# Designing a minibinder against a DUF7700 domain-containing protein

The target is a DUF7700 domain-containing protein from a Gammaproteobacteria bacterium.

Target sequence: MPADTTTLDMIEAGDLLFAVEYRHVGSEEGPSVHVFGEIDGTQEEILRFDCFNKAPHYHYGFSYIDQPAIPIDTTAVGDPLEWVCGRIQKRLPEMLTKAGAPMLSASCDPERLEEVAVTLEKRAHELTLDSS

Starting binder sequence: MSKLEKAIEEFSEKIKDIENPKEAYKLFISFIWKLSYNPKMSEKDFLELLAEAHEIVKKNKSEEEIREFAKKLLEYAESLQ

In silico complex, binder last:
């Protein structure tokens, strides 16, 4: 299900907006990192990374109906948030294209994405501590 | 030793005695995800290798096919250095 984004503090990078929130979904909980962009006049969630404590995963695309979840292998990466923030910092243009939003890739400034990734990780850690 | 060199060494040691698809799959997935930290690994390669590893268990591939994929992964990982 899509997150309720009306109350999230957004971080801007070009034509992209980023947010992180702490979510409780069923028996899972953890930070969710959101990437939004405007598609044909509508703000859409292009990517979501659910760094949950039990079954962390992420989704490509801006439709939830047919978007399969990609499980994050915590045995290999440990903290899924660290892996996610690394992908945002270094791979976001490629991921936007894979998600079906190549028109947004040109707005990806590497230096700005590094700043965004650091901010998102810090906020996610703060939210996780506040929820314990 | 670099993160990549450590991942290659650990995978090489663990895969020596693996003969069945389910155990091999776990090692392949773990290795591929460790490689994903390397900036030279494209998203395309990452997703394709994960899918190929999944086929190992999905199709109950033979020990020969498991060894061939392990070799492919090691060669790929060496190319990232």
């Amino acid at each position: 299900m899509p997150a309720d984004t009306t109350t999230l503090d957004m971080i801007e990078a070009g034509d992209l907006l980023f947010a992180v929130e702490y979510r409780h979904v069923g028996s899972e909980e953890g930070p969710s990192v959101h990437v939004f962009g405007e598609i044909d006049g509508t703000q859409e969630e292009i990517l979501r990374f659910d760094c949950f404590n039990k079954a962390p995963h992420y989704h490509y695309g801006f439709s939830y109906i047919d978007q399969p979840a990609i499980p994050i292998d915590t045995t290999a990466v440990g903290d899924p948030l660290e892996w996610v923030c690394g992908r945002i910092q270094k791979r976001l243009p490629e991921m936007l294209t894979k998600a079906g939003a190549p028109m947004l890739s040109a707005s990806c400034d590497p230096e700005r994405l590094e700043e965004v990734a650091v901010t998102l990780e810090k906020r996610a850690h703060e939210l996780t501590l506040d929820s314990s | 030793m670099s993160k990549l060199e450590k991942a290659i060494e650990e995978f090489s040691e663990k895969i020596k005695d693996i003969e069945n698809p389910k155990e091999a799959y776990k090692l392949f997935i773990s290795f591929i995800w460790k490689l994903s930290y390397n900036p030279k690994m494209s998203e395309k390669d990452f997703l394709e290798l994960l899918a190929e590893a999944h086929e190992i268990v999905k199709k109950n591939k033979s020990e020969e096919e498991i060894r061939e994929f392990a070799k492919k992964l090691l060669e790929y990982a060496e190319s990232l250095q």

Every structure and binding outcome described here is a computational prediction, not a measurement.

## 1. F46M

What does F46M do, putting a flexible side chain in place of a ring in binder helix 3?

Result: The variant is less likely to bind, by the model. Neither it nor the starting design docks reliably, so contacts offer no explanation. The start remains the template, the best design so far, on which each variant is built.

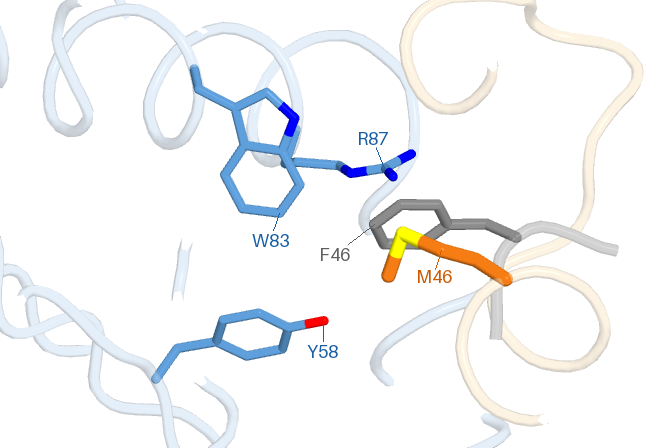
F46M near target Y58, W83 and R87, with the old side chain gray, the new one orange and target residues blue. Here and below, any dashes link polar atoms that lie close in one sampled model; the text follows the consensus of the predictions, so the two can differ.

## 2. K34W+Y37Q+P39D

How does K34W+Y37Q+P39D fare, altering helix 2 and the following loop?

Result: The model finds binding less likely. The binder still has no dependable position on the target, and the substitutions cannot be judged separately.

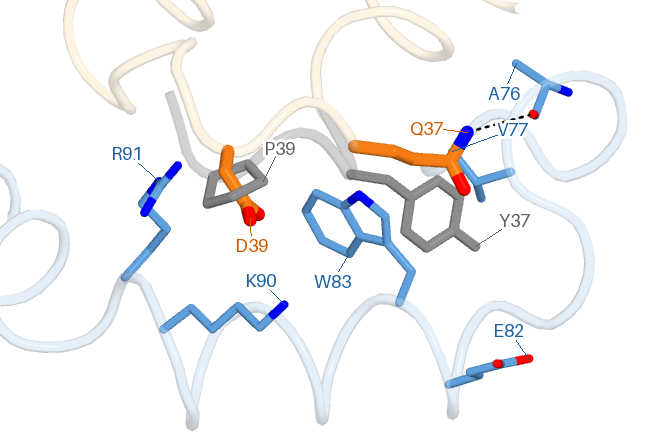
Y37Q and P39D near target V77, W83 and R91.

## 3. I29K+S42R+F46V

What about I29K+S42R+F46V, which adds positive charge to helix 2 and the loop and shrinks a helix 3 side chain?

Result: This variant is less likely to bind, by the model. Its placement is too uncertain to show why.

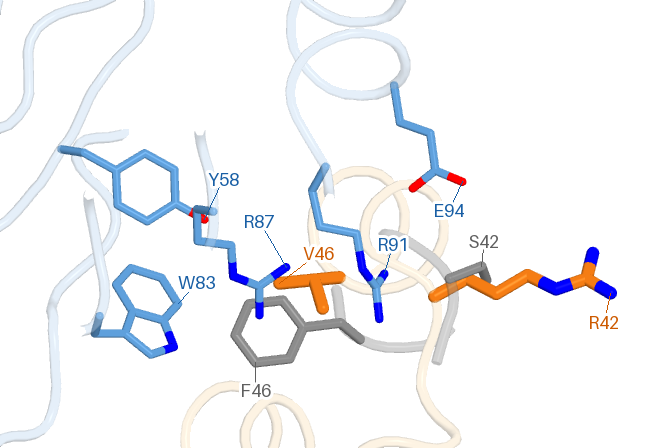
F46V and S42R near target W83, R87 and E94.

## 4. W33R

How does W33R, trading a large ring for a charge in helix 2, compare?

Result: Predicted binding becomes less likely. Losing nonpolar surface may matter, but there is no trustworthy complex to check.

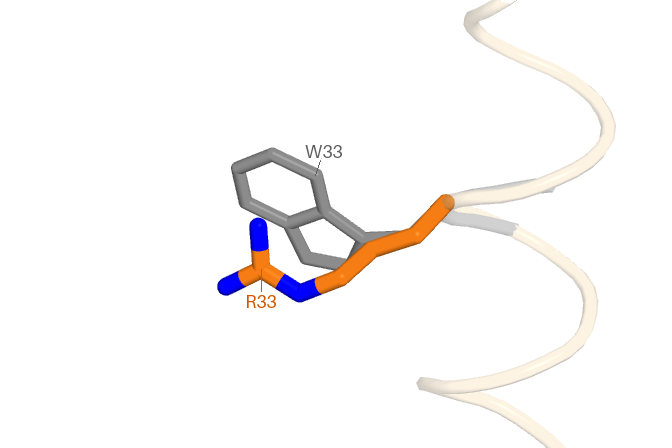
W33R, with the old binder laid onto the new pose and no target residue close enough to draw.

## 5. E43Q

What happens when E43Q removes a negative charge from helix 3?

Result: By the model, the chance of binding falls. Docking remains unresolved, leaving the cause open, and the start is still the template.

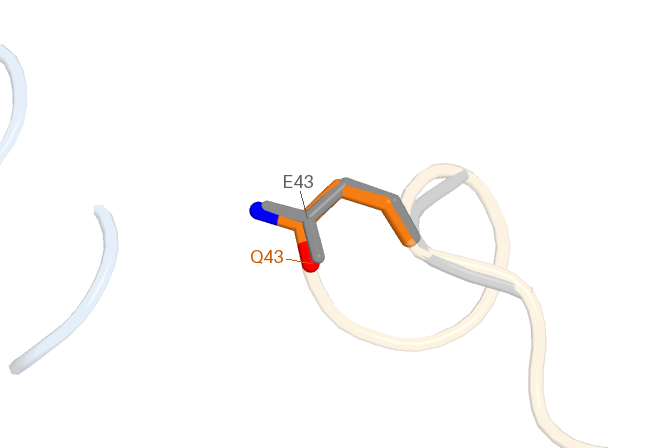
E43Q, with the old binder overlaid on the new pose and no target residue within drawing range.

## 6. S36E

What does S36E do, adding a negative charge to helix 2?

Result: The variant is more likely to bind, by the model, and becomes the template. A defined complex now appears. Binder E36 forms salt bridges with target R87 and R91 and both packs against and hydrogen-bonds to target W83, while its backbone bonds to R91. Pairing an acid with these arginines plausibly helps settle a previously unplaced binder.

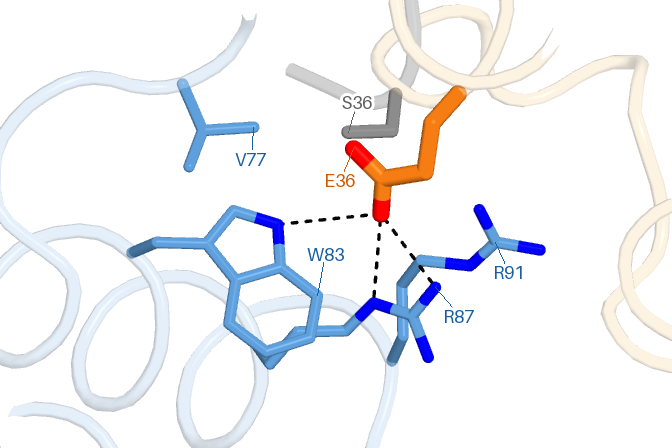
S36E beside target W83, R87 and R91.

## 7. L47Q

How does L47Q, a polar replacement in helix 3, fare?

Result: The model makes it much less likely to bind. Binder L47 rested against target I70, and with glutamine the docking is no longer reliable. That nonpolar contact probably suits leucine better than an amide.

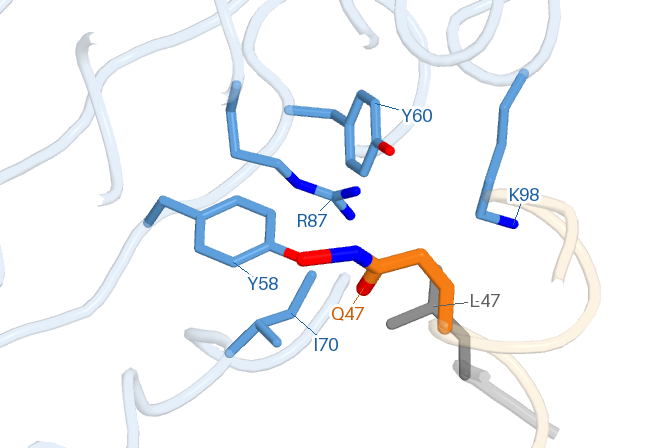
L47Q near target Y60, I70 and K98.

## 8. I29N

And I29N, a polar replacement in helix 2?

Result: Binding is predicted to be less likely. Binder I29 only grazed target D73, yet the complex becomes uncertain without it. So faint a contact explains little, though asparagine may support the helix less well.

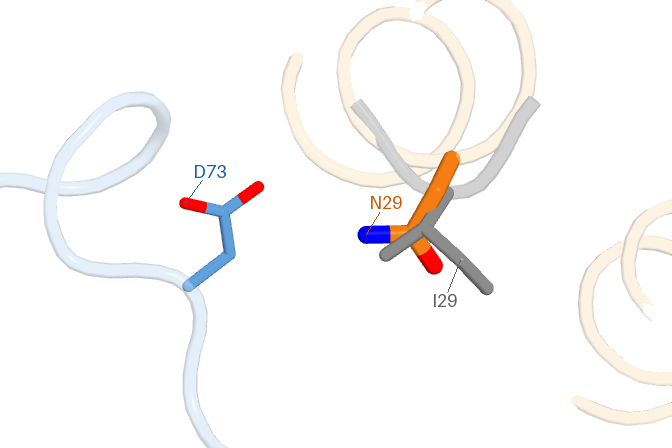
I29N near target D73.

## 9. I29F+S30T+W33F

What comes of I29F+S30T+W33F, all in helix 2?

Result: This variant is much more likely to bind, by the model, and is the new template. Binder F29 packs against target P71 and D73. Where S30 merely brushed D73, T30 hydrogen-bonds to it and lies against target T75 and A76. F33 keeps the tryptophan's partners, target I72, D73, V77 and W83.

Binder K34 also reaches target A76, while some helix 3 contacts go, including L47 with target I70. Helix 2 seems better seated, but no single substitution can take the credit.

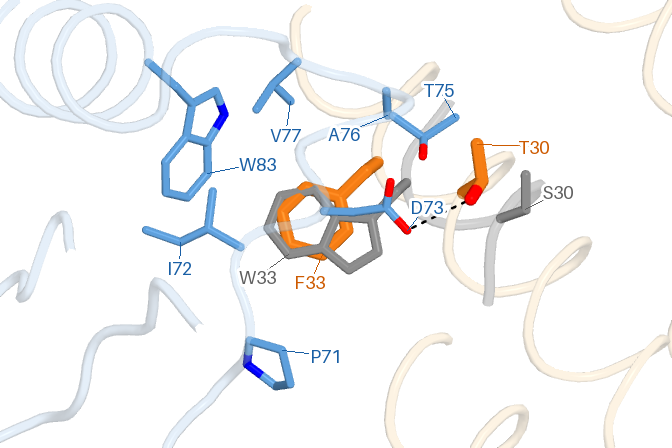
W33F and S30T among target I72, D73, T75, A76, V77 and W83.

## 10. L4F+F33W+E36S

How does L4F+F33W+E36S compare, changing helix 1 and restoring two starting residues?

Result: It is less likely to bind, by the model, and is dropped. Binder position 4 makes no steady target contact either way. W33 adds contacts with target Y58 and the P71 backbone, while S36 gives up the glutamate's interactions with target W83 and R87. Binder Y37 gains packing, but T30 leaves target A76. The cause cannot be singled out.

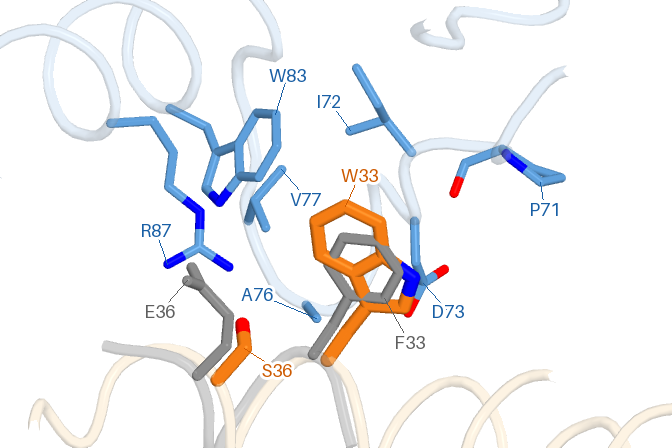
F33W and E36S near target P71, V77, W83 and R87.

## 11. F29I

What if F29I alone returns this helix 2 position to isoleucine?

Result: The model rates binding more likely, so F29I is carried forward. Binder I29 keeps the packing against target D73, and binder F33 takes over the contact with P71, although T30 loses target A76. The smaller nonpolar residue may let the neighboring ring settle. The earlier gain evidently does not need F29, which points to S30T+W33F as a pair.

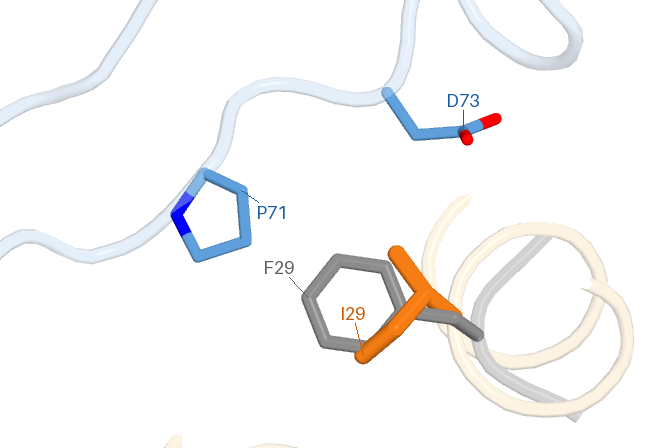
F29I beside target P71 and D73.

## 12. Y25A+P39L+L50M

What does Y25A+P39L+L50M do across helix 2, the loop and helix 3?

Result: The variant is far less likely to bind, by the model. Binder positions 25 and 50 lose faint contacts with target P71 and I70, respectively, and position 39 still only skims target R91. Other contacts shift in both directions. These changes hardly explain so large a drop; the binder's own fold may be affected.

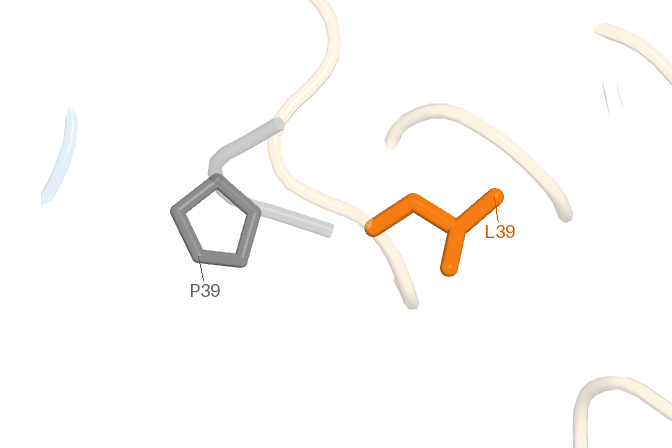
P39L, with the old binder laid onto the new pose and no target residue near enough to show.

## 13. Y25F+S42G+L47W

How does Y25F+S42G+L47W fare, with changes in the same three segments?

Result: Predicted binding is much less likely. Binder L47 packed against target Y60 and K98; W47 retains both, reaches I70 and hydrogen-bonds to Y60. However, binder F33 loses target P71, and E43 loses target M95. The bulky ring might displace its neighbors, but loosening the loop with glycine or removing the Y25 hydroxyl could also be responsible.

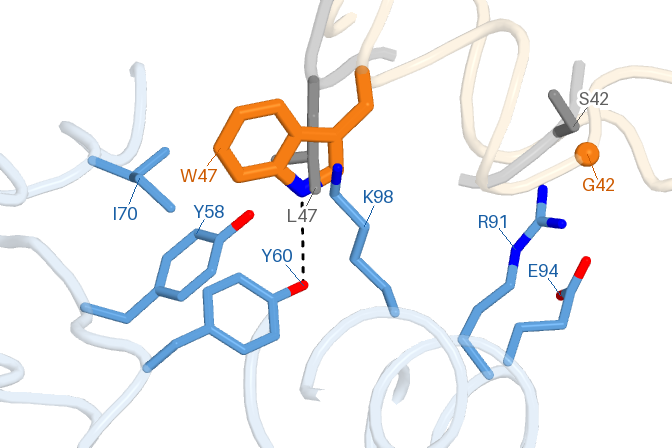
L47W and S42G near target Y60, I70, R91 and K98.

## 14. T30V+E43Q+F46Y

What follows from T30V+E43Q+F46Y, three changes that roughly preserve size?

Result: By the model, the variant is far less likely to bind, and reliable docking disappears. Valine lacks the hydroxyl with which binder T30 bonded to target D73. Glutamine cannot make the salt bridge from binder E43 to target R87, and tyrosine adds polarity where binder F46 packed against R87. Any of these could contribute.

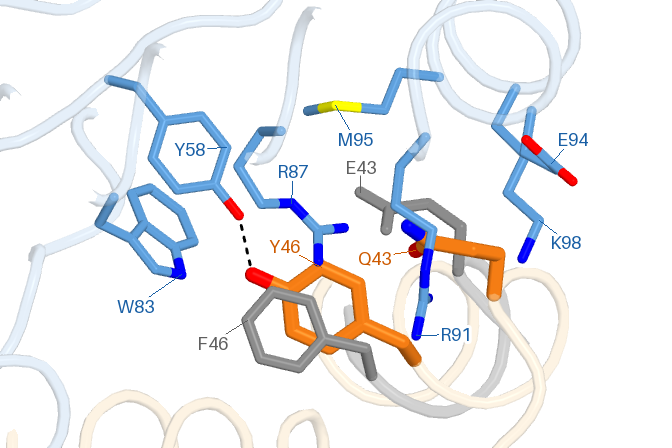
E43Q and F46Y near target W83, R87, E94 and M95.

## 15. T30E+E36S+N38S

What about T30E+E36S+N38S, which moves a charge along helix 2 and alters the loop?

Result: It is about as likely to bind as the template, by the model, and is not kept. Binder E30 packs against target T75 and A76 but loses the bond to D73. S36 loses the R87 salt bridge yet still bonds to target W83, and S38 drops a backbone bond to target R91. New packing by binder Y37 against target V77 and W83, and by F46 against W83, may compensate.

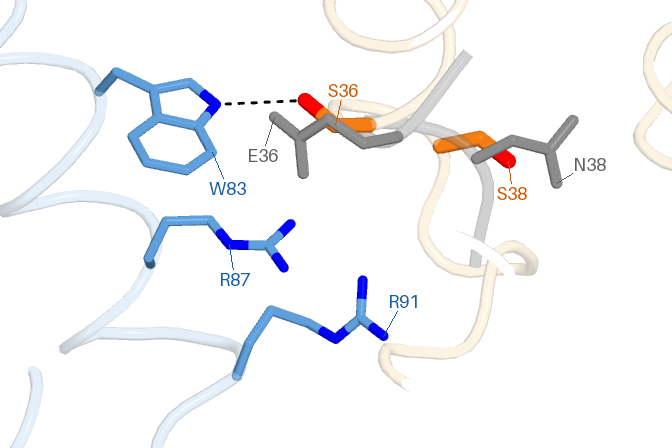
E36S and N38S near target W83, R87 and R91.

## 16. L27I+E36S+M41I

How does L27I+E36S+M41I, in helix 2 and the loop, compare?

Result: The model finds this variant more likely to bind, and it becomes the template. Binder position 27 has no steady target contact, and I41 keeps the methionine's backbone bond to target R91. S36 retains only the hydrogen bond to target W83, and binder N38 releases R91. Meanwhile binder T30 regains target A76, and Y37 packs against target V77 and W83.

That Y37 packing accompanies every E36S variant, suggesting that serine makes room for it. The salt bridge is dispensable here, though the gain belongs to the whole combination.

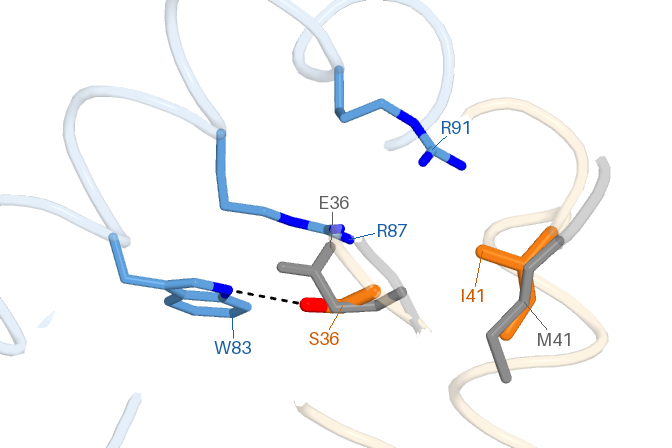
E36S and M41I beside target W83, R87 and R91.

## 17. T30N

What happens when T30N puts an amide at this helix 2 position?

Result: Binding becomes less likely, by the model. Binder N30 hydrogen-bonds to target T75 and, through its backbone, to D73, but loses the packing against T75 and A76. Threonine probably fits better because it offers both a hydroxyl and a nonpolar methyl group.

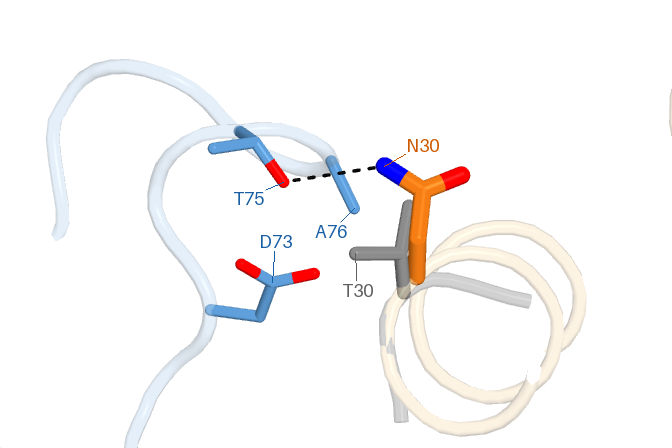
T30N beside target D73, T75 and A76.

## 18. Y37W

What does Y37W do, enlarging a ring in helix 2?

Result: The variant is much less likely to bind, by the model. Binder Y37 touched both target V77 and W83, whereas tryptophan keeps only W83. The larger ring may be unable to sit against both.

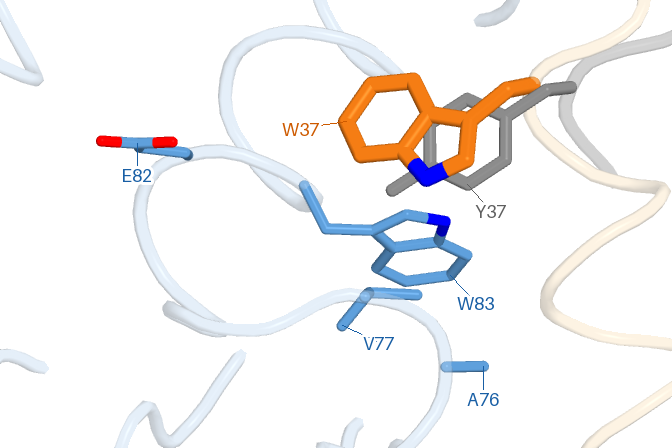
Y37W near target A76, V77 and W83.

## What this target wants

The best design is variant 16, which differs from the start by L27I+S30T+W33F+M41I. The model places it confidently and finds it far more likely to bind than the start.

Final binder sequence: MSKLEKAIEEFSEKIKDIENPKEAYKIFITFIFKLSYNPKISEKDFLELLAEAHEIVKKNKSEEEIREFAKKLLEYAESLQ

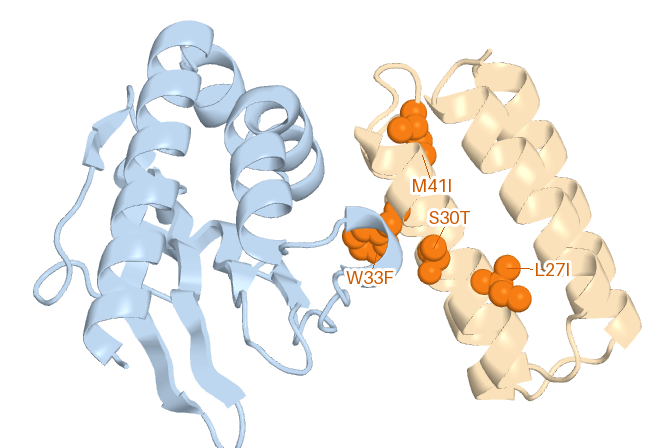
The final complex, with the target pale blue, the binder pale orange and side chains that differ from the start as orange spheres.

On binder helix 2, the predictions favor moderately sized rings: F33 against target I72, D73, V77 and W83, and Y37 against V77 and W83. They favor a compact nonpolar residue at 29 and threonine at 30, which bonds to target D73 and packs against T75 and A76, with binder K34 also covering A76. Position 36 suits a hydrogen-bond partner for target W83: glutamate helps the starting design, but serine serves in the final one.

In the loop, binder position 41 holds target R91 through its backbone. On helix 3, the predictions favor keeping acidic E43, which pairs with target R87 and bonds to Y60, along with nonpolar F46 against target W83 and L47 against target Y60 and K98.

They disfavor asparagine at binder positions 29 and 30, glutamine at 47 and tryptophan at 37. Replacing binder Y25 also looks risky, although it is only tried in combinations.